Scientist: How does a nanobody grip a surface where charged side chains flank loops rich in glycine and alanine, which offer little side chain to hold? The target is a SPOR domain-containing protein from Bacteroidia, and both chains are numbered sequentially, with no antibody scheme.

Target: MQHLKKERQEKAKPEQKEKTYDTGEYTQPANYGDVSMRSEEVEVVRGAIDHKAKYFIILGSFSVEDNANKLVRRLAKQGFAPNILRSPSGMYRVSGYYFNDERAARMEVDAIRKKYPEYDDLWLLIKK

Starting nanobody: EVQLVESGGGLVQAGGSLRLSCVASGITVELHSMAWYRQPPGNERDWVATILLDILDYADSVKGRFTVSRDNAKNTLYLQMNSLEPEDTATYYCWDANNRIWGQGTLVTVSS

Backbone model:
């Protein structure tokens, strides 16, 4: 887990200001559904996407495309539907699922965190 | 409506071969992350193989014996299973990760 997590979250890890589940800075019932969100103008560079897709659960960001491809392979084995998005800064952001509805995205974040502790640093990208 | 229909299962002797099919409707399989899973009797559903664009990947236990492929014109996913072993006995399911939908499954029984 830690080795994969380091590969998933290279130097260009997204800026996160939100607290994790156990810090208590946010006024959330039970703290589930707390997730960092960031809006970016991204380009889909790998995968199929519904044109209405707006929310992407990012499970890793990499400066080197081959490392993003490695995570795509792992996510596919785990039953995800991975895509690669390219940020304006040139990062390869690997998403596991996308949604057109924020509530649906937050519910899936909760499900992923319960099942996959290795993705505790996931975040939501809002596609501009 | 998205539907996945598996077929091609049956009873086969150890060392034999089977080809499973998953015919999809309501999606274009070429564009989706598609996979085969299997559920041995009394056990959890296990990942077998994935096809996503040009990426093919396999569980270690089936590598070299199983091949996943698709026929885009028929919108059909295949699993070619060679050198079958009794441990391959399971219900095999097609999975569309993009819609998170399973097929109904097809039973494969490998006898000694």

Colleague: All structures and outcomes here are computed predictions, untested by experiment.

Scientist: Would N98V, in the binder's CDR3, be worth keeping?

Colleague: No, predicted binding declines. N98 rests against the target's A81, and with valine the binder has no reliable placement. The polar amide may matter, but the contacts do not show why.

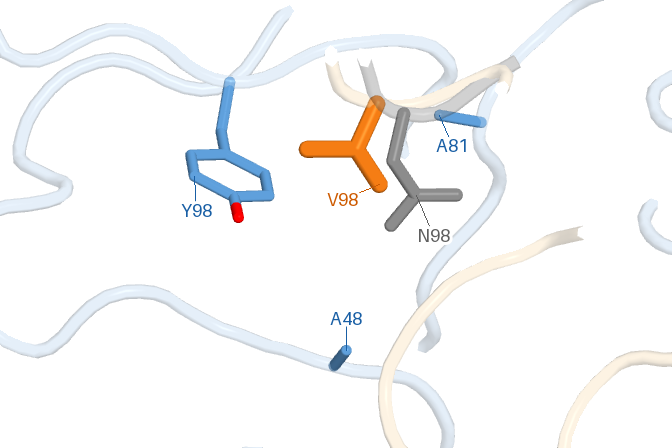
N98V, with the old side chain gray, the new one orange, and target residues A48, A81 and Y98 blue. Dashes in these pictures mark polar contacts in a single prediction; the text counts only contacts that most of the models share.

Scientist: Would L56G, in CDR2, be expected to raise or lower binding?

Colleague: Lower it, most likely. L56 only grazes the target's R73, yet the variant has no dependable docking. Glycine may make the loop too flexible. The starting design remains the running best.

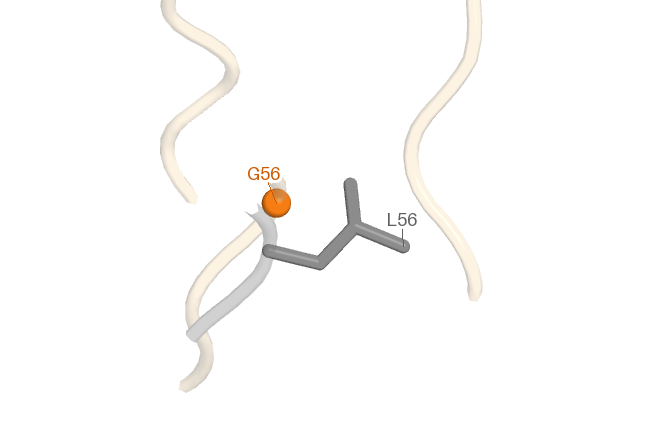
L56G, with no target residue near enough to draw.

Scientist: Which way does D57Y, also in CDR2, shift predicted affinity?

Colleague: Upward, and it becomes the running best. D57 forms a salt bridge with the target's K77, whereas tyrosine lies against V72, R73 and A76 on that helix. The binder shifts, losing its D54 salt bridge to target R46 and its N98 contact with target A81. A ring covering the helix's nonpolar atoms apparently outweighs those losses.

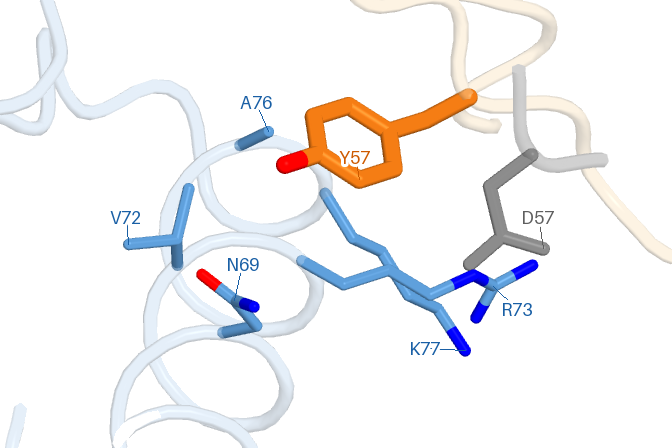
D57Y beside target N69, V72, R73, A76 and K77.

Scientist: Does L53G+A97G, in CDR2 and CDR3, help or hurt?

Colleague: It hurts predicted binding. L53 sits against the target's G47 and A48, and the binder's A97 against target A81, but the glycines only skim these surfaces. Other contacts rearrange, with binder L52 leaving target P82. Lost packing is a plausible cause, though neither mutation can be blamed individually.

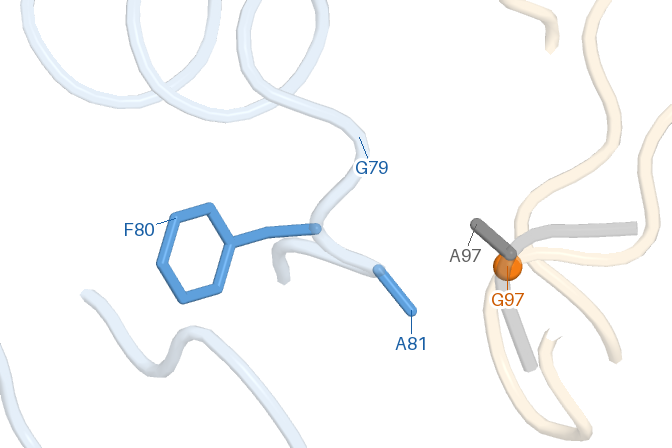
A97G beside target G79, F80 and A81.

Scientist: Does S33L+L53G, in CDR1 and CDR2, push affinity up or down?

Colleague: Far down, in the prediction. S33 contacts the target's A81, and L53 its G47 and A48, but no convincing complex emerges with both replaced. Crowding at 33, lost packing at 53, or both could be responsible.

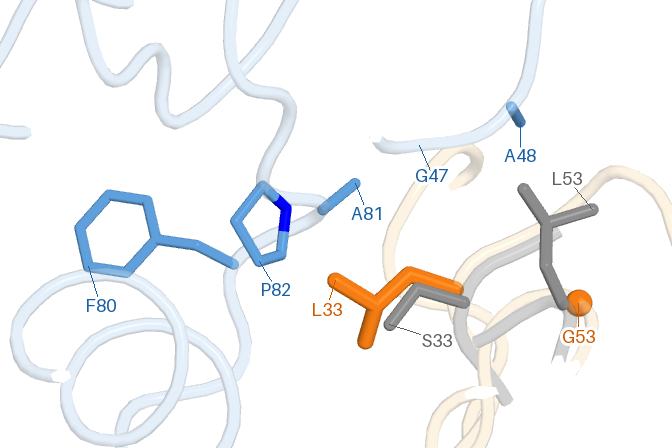
S33L+L53G laid onto the earlier design's pose, with target G47, A48, F80, A81 and P82.

Scientist: Should Y57W be considered a downgrade from the running best?

Colleague: Yes, a large predicted downgrade. Tyrosine fits against the target's V72, R73 and A76, while tryptophan leaves the binder's position uncertain. Being aromatic is apparently not enough: the double ring may be too bulky, or the hydroxyl may be missed.

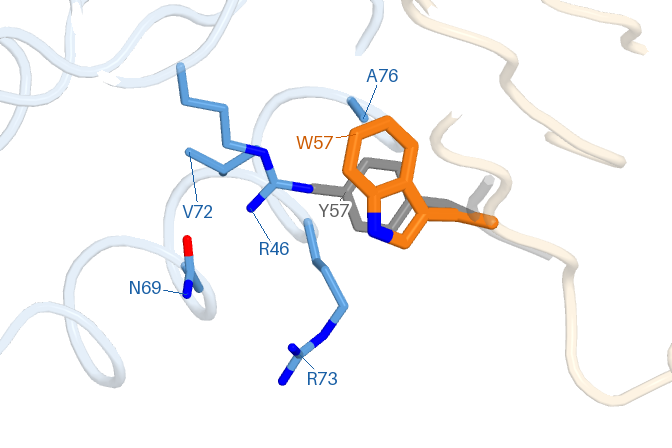
Y57W beside target R46, N69, V72, R73 and A76.

Scientist: If L53E were adopted in CDR2, would it be worth keeping?

Colleague: Yes, modelled binding improves, and it joins D57Y in the running best. Leucine simply leans on the target's G47 and A48. Glutamate still touches G47 and hydrogen-bonds to the backbone of both, while binder L31 gains contact with target A48. Small residues leave their backbone accessible, which probably suits a carboxylate.

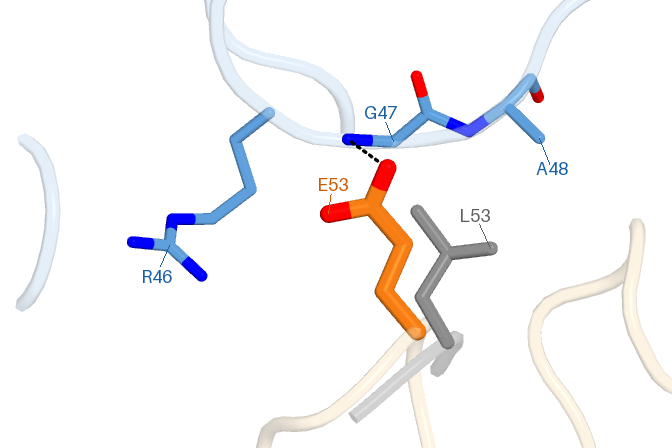
L53E beside target R46, G47 and A48.

Scientist: Would L31K+W95S, in CDR1 and CDR3, raise or lower binding?

Colleague: It is expected to lower it sharply. L31 contacts the target's A48, while W95 lies against target G79 and hydrogen-bonds to its backbone. The variant cannot be placed reliably. Serine is probably too short to replace tryptophan's bond, but this pair does not separate the two effects.

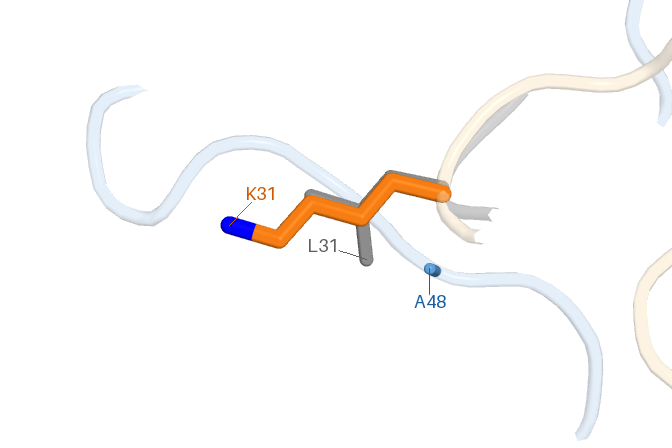
L31K laid onto the earlier design's pose, with target A48.

Scientist: Predict the direction in which S33N, in CDR1, shifts affinity.

Colleague: Downward; predicted affinity drops. Serine touches the target's A81, whereas asparagine meets target A76 and bonds to the backbone of A76 and F80. Binder E53 also gains a salt bridge to target R46. However, the binder's framework Y37 loses its bonds to the backbone of target K77 and G79, and binder L31 leaves target A48. Here the new bonds seem to cost more than they bring.

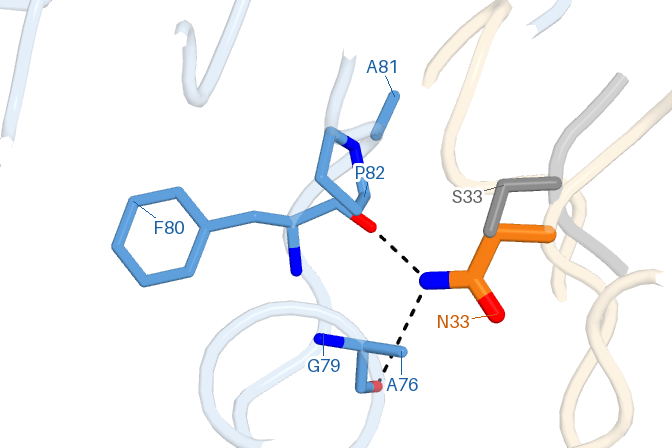
S33N beside target A76, G79, F80, A81 and P82.

Scientist: Does Y57E+A97V, in CDR2 and CDR3, help or hurt?

Colleague: It hurts, as modelled. Glutamate touches the target's R73 and K77, giving up tyrosine's contacts with V72 and A76. Valine reaches target F80 as well as A81. Among other rearrangements, binder Y37 again loses its bonds to target K77 and G79. Losing the ring may be the cause, but the valine could contribute.

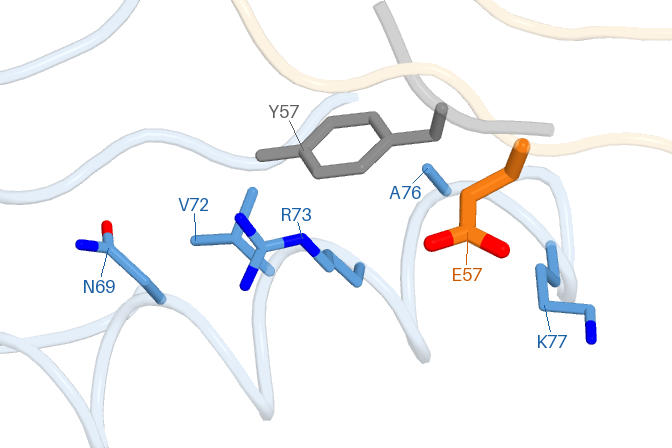
Y57E beside target N69, V72, R73, A76 and K77.

Scientist: In your view, does L52P in CDR2 push affinity up or down?

Colleague: Down, by prediction. Leucine rests on the target's P82, while proline meets G47 and A48 instead. Binder D54 gains contact with target R46, but binder E53 loses its bond and packing with target G47. Proline's constrained backbone probably reshapes the loop unfavorably.

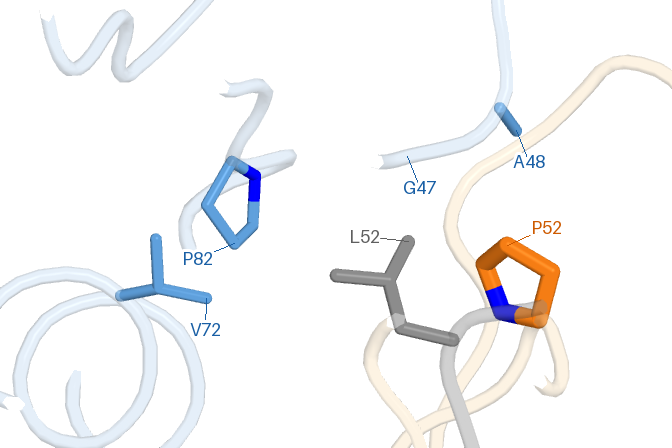
L52P beside target G47, A48, V72 and P82.

Scientist: Is S33L on its own a downgrade from the running best?

Colleague: Yes, predicted binding falls steeply. Serine fits against the target's A81, and leucine yields no trustworthy docking even without L53G. A bulky, nonpolar side chain seems a poor match for this stretch of target loop.

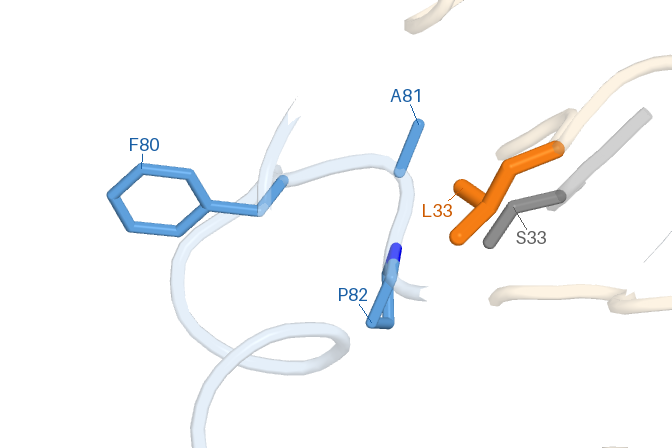
S33L beside target F80, A81 and P82.

Scientist: Would R100Y, in CDR3, be worth adopting?

Colleague: No, computed binding declines greatly. R100 lies against the target's Y97 and forms a salt bridge with its E108. Tyrosine cannot supply that positive charge, which may explain why the variant has no well-defined placement.

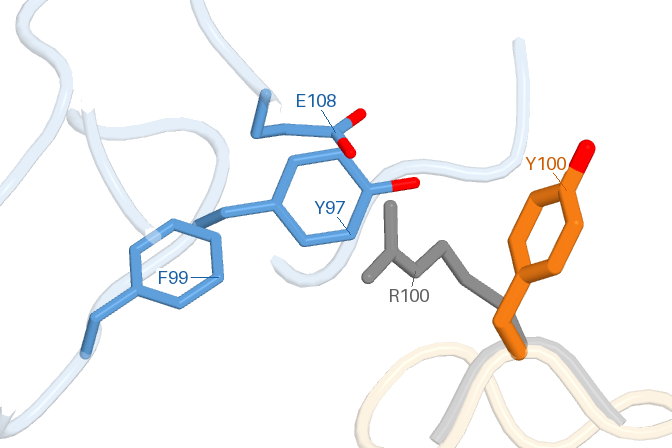
R100Y laid onto the earlier design's pose, with target Y97, F99 and E108.

Scientist: Would L52I, in CDR2, be expected to raise or lower binding?

Colleague: Raise it, most likely, so the running best becomes L52I+L53E+D57Y. Isoleucine keeps leucine's contact with the target's P82 and adds G47. Binder E53 gains packing against target A48 as binder L31 loses it. Branching nearer the backbone may fit the space between the two target loops better.

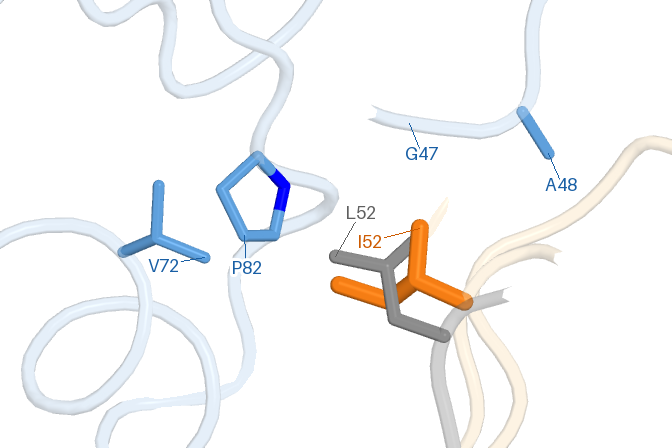
L52I beside target G47, A48, V72 and P82.

Scientist: In which direction does S33N+Y58K, in CDR1 and CDR2, shift affinity?

Colleague: Upward, in the prediction, and both mutations are carried forward. Asparagine keeps serine's contact with the target's A81 and bonds to the backbone of A81 and P82. Binder residue 58 bonds to target R73 through its own backbone, before and after. Binder Y37 gains a bond to target A76, and binder I52 trades target G47 for R46.

N33 has different partners than when S33N alone fared worse, so its value may depend on its neighbors. With both I52 and K58 now present, the credit cannot be assigned to one mutation.

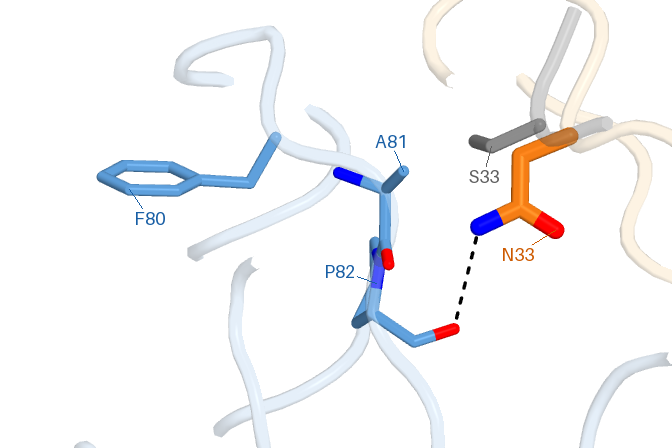
S33N beside target F80, A81 and P82.

Scientist: Does Y57R help or hurt?

Colleague: It hurts predicted binding badly. In the running best, Y57 hydrogen-bonds to the target's R46 and covers V72 and R73. With arginine, no credible complex is found. Repulsion from those two target arginines is plausible, on top of the loss of the ring.

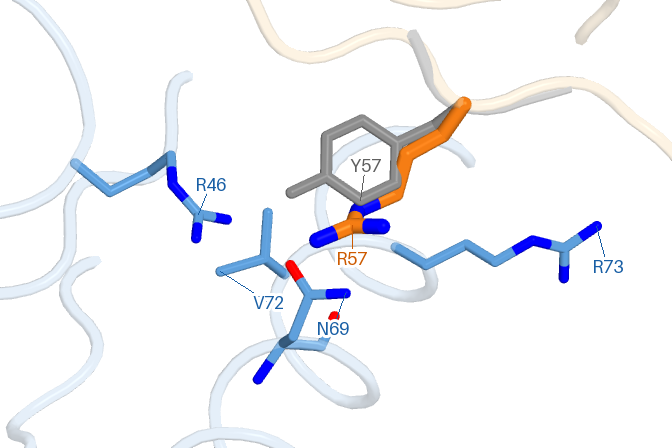
Y57R laid onto the earlier design's pose, with target R46, N69, V72 and R73.

Scientist: Does L31K alone, in CDR1, move affinity up or down?

Colleague: Neither direction, it seems; predicted binding is about the same, and the running best keeps leucine. Lysine only brushes the target's A48, where leucine sits against it, while binder E53 gains a bond to that residue's backbone. This points to W95S as the likelier culprit in L31K+W95S, although the surrounding design differs.

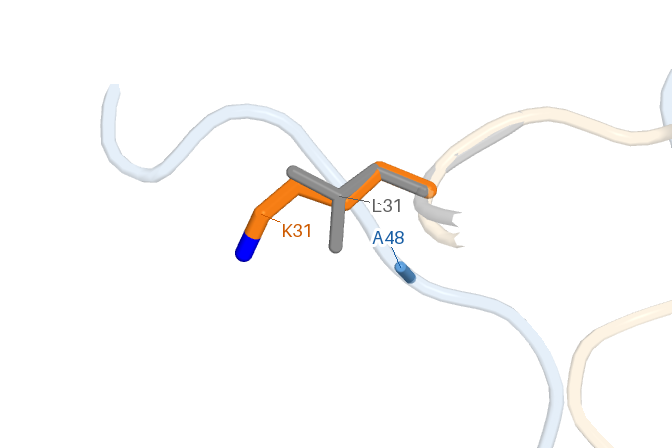
L31K beside target A48.

Scientist: Should I52L, restoring the original CDR2 residue, be considered a downgrade?

Colleague: Yes, a large one by prediction. Isoleucine touches the target's R46 and P82, and leucine only P82. The binder shifts and, despite some new contacts, loses its Y37 bond to target A76, its W47 contact with target R73 and its I55 contact with target R46. The shape at 52 appears to help seat the wider interface.

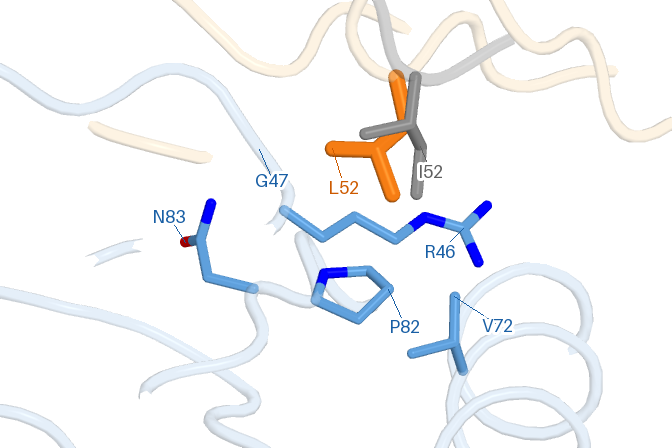
I52L beside target R46, G47, V72, P82 and N83.

Scientist: Which design is best overall?

Colleague: The one carrying S33N+L52I+L53E+D57Y+Y58K. It is predicted to bind far better than the start, and its interface is modelled with confidence.

Final nanobody: EVQLVESGGGLVQAGGSLRLSCVASGITVELHNMAWYRQPPGNERDWVATIIEDILYKADSVKGRFTVSRDNAKNTLYLQMNSLEPEDTATYYCWDANNRIWGQGTLVTVSS

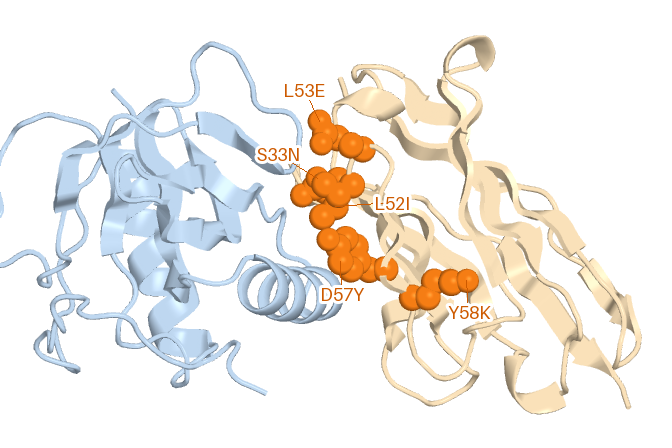
The whole final complex, with the target pale blue, the binder pale orange, and side chains that differ from the start as orange spheres.

Scientist: What does this target want from a binder?

Colleague: The predictions favor hydrogen bonds to exposed target backbone, supported by closely fitted packing. The binder's E53 bonds to target G47, its N33 to target A81 and P82, its W95 to target G79, and its Y37 to target A76, K77 and G79. Asparagine at 33 is supported only alongside I52 and K58.

For packing, they favor isoleucine at binder position 52, between target R46 and P82, and tyrosine at 57, against target V72 and R73. The binder's W47 and T50 cover more of that helix. Salt bridges join binder R100 to target E108 and binder D60 to target R73. Position 31 accepts either leucine or lysine.

In the binder, the predictions argue against leucine at 33, leucine or proline at 52, tryptophan or the tested charged residues at 57, valine at 98 and tyrosine at 100. Every variant that adds glycine to a loop also fares worse, as does the pair that removes W95. A new contact is best judged together with the contacts it displaces.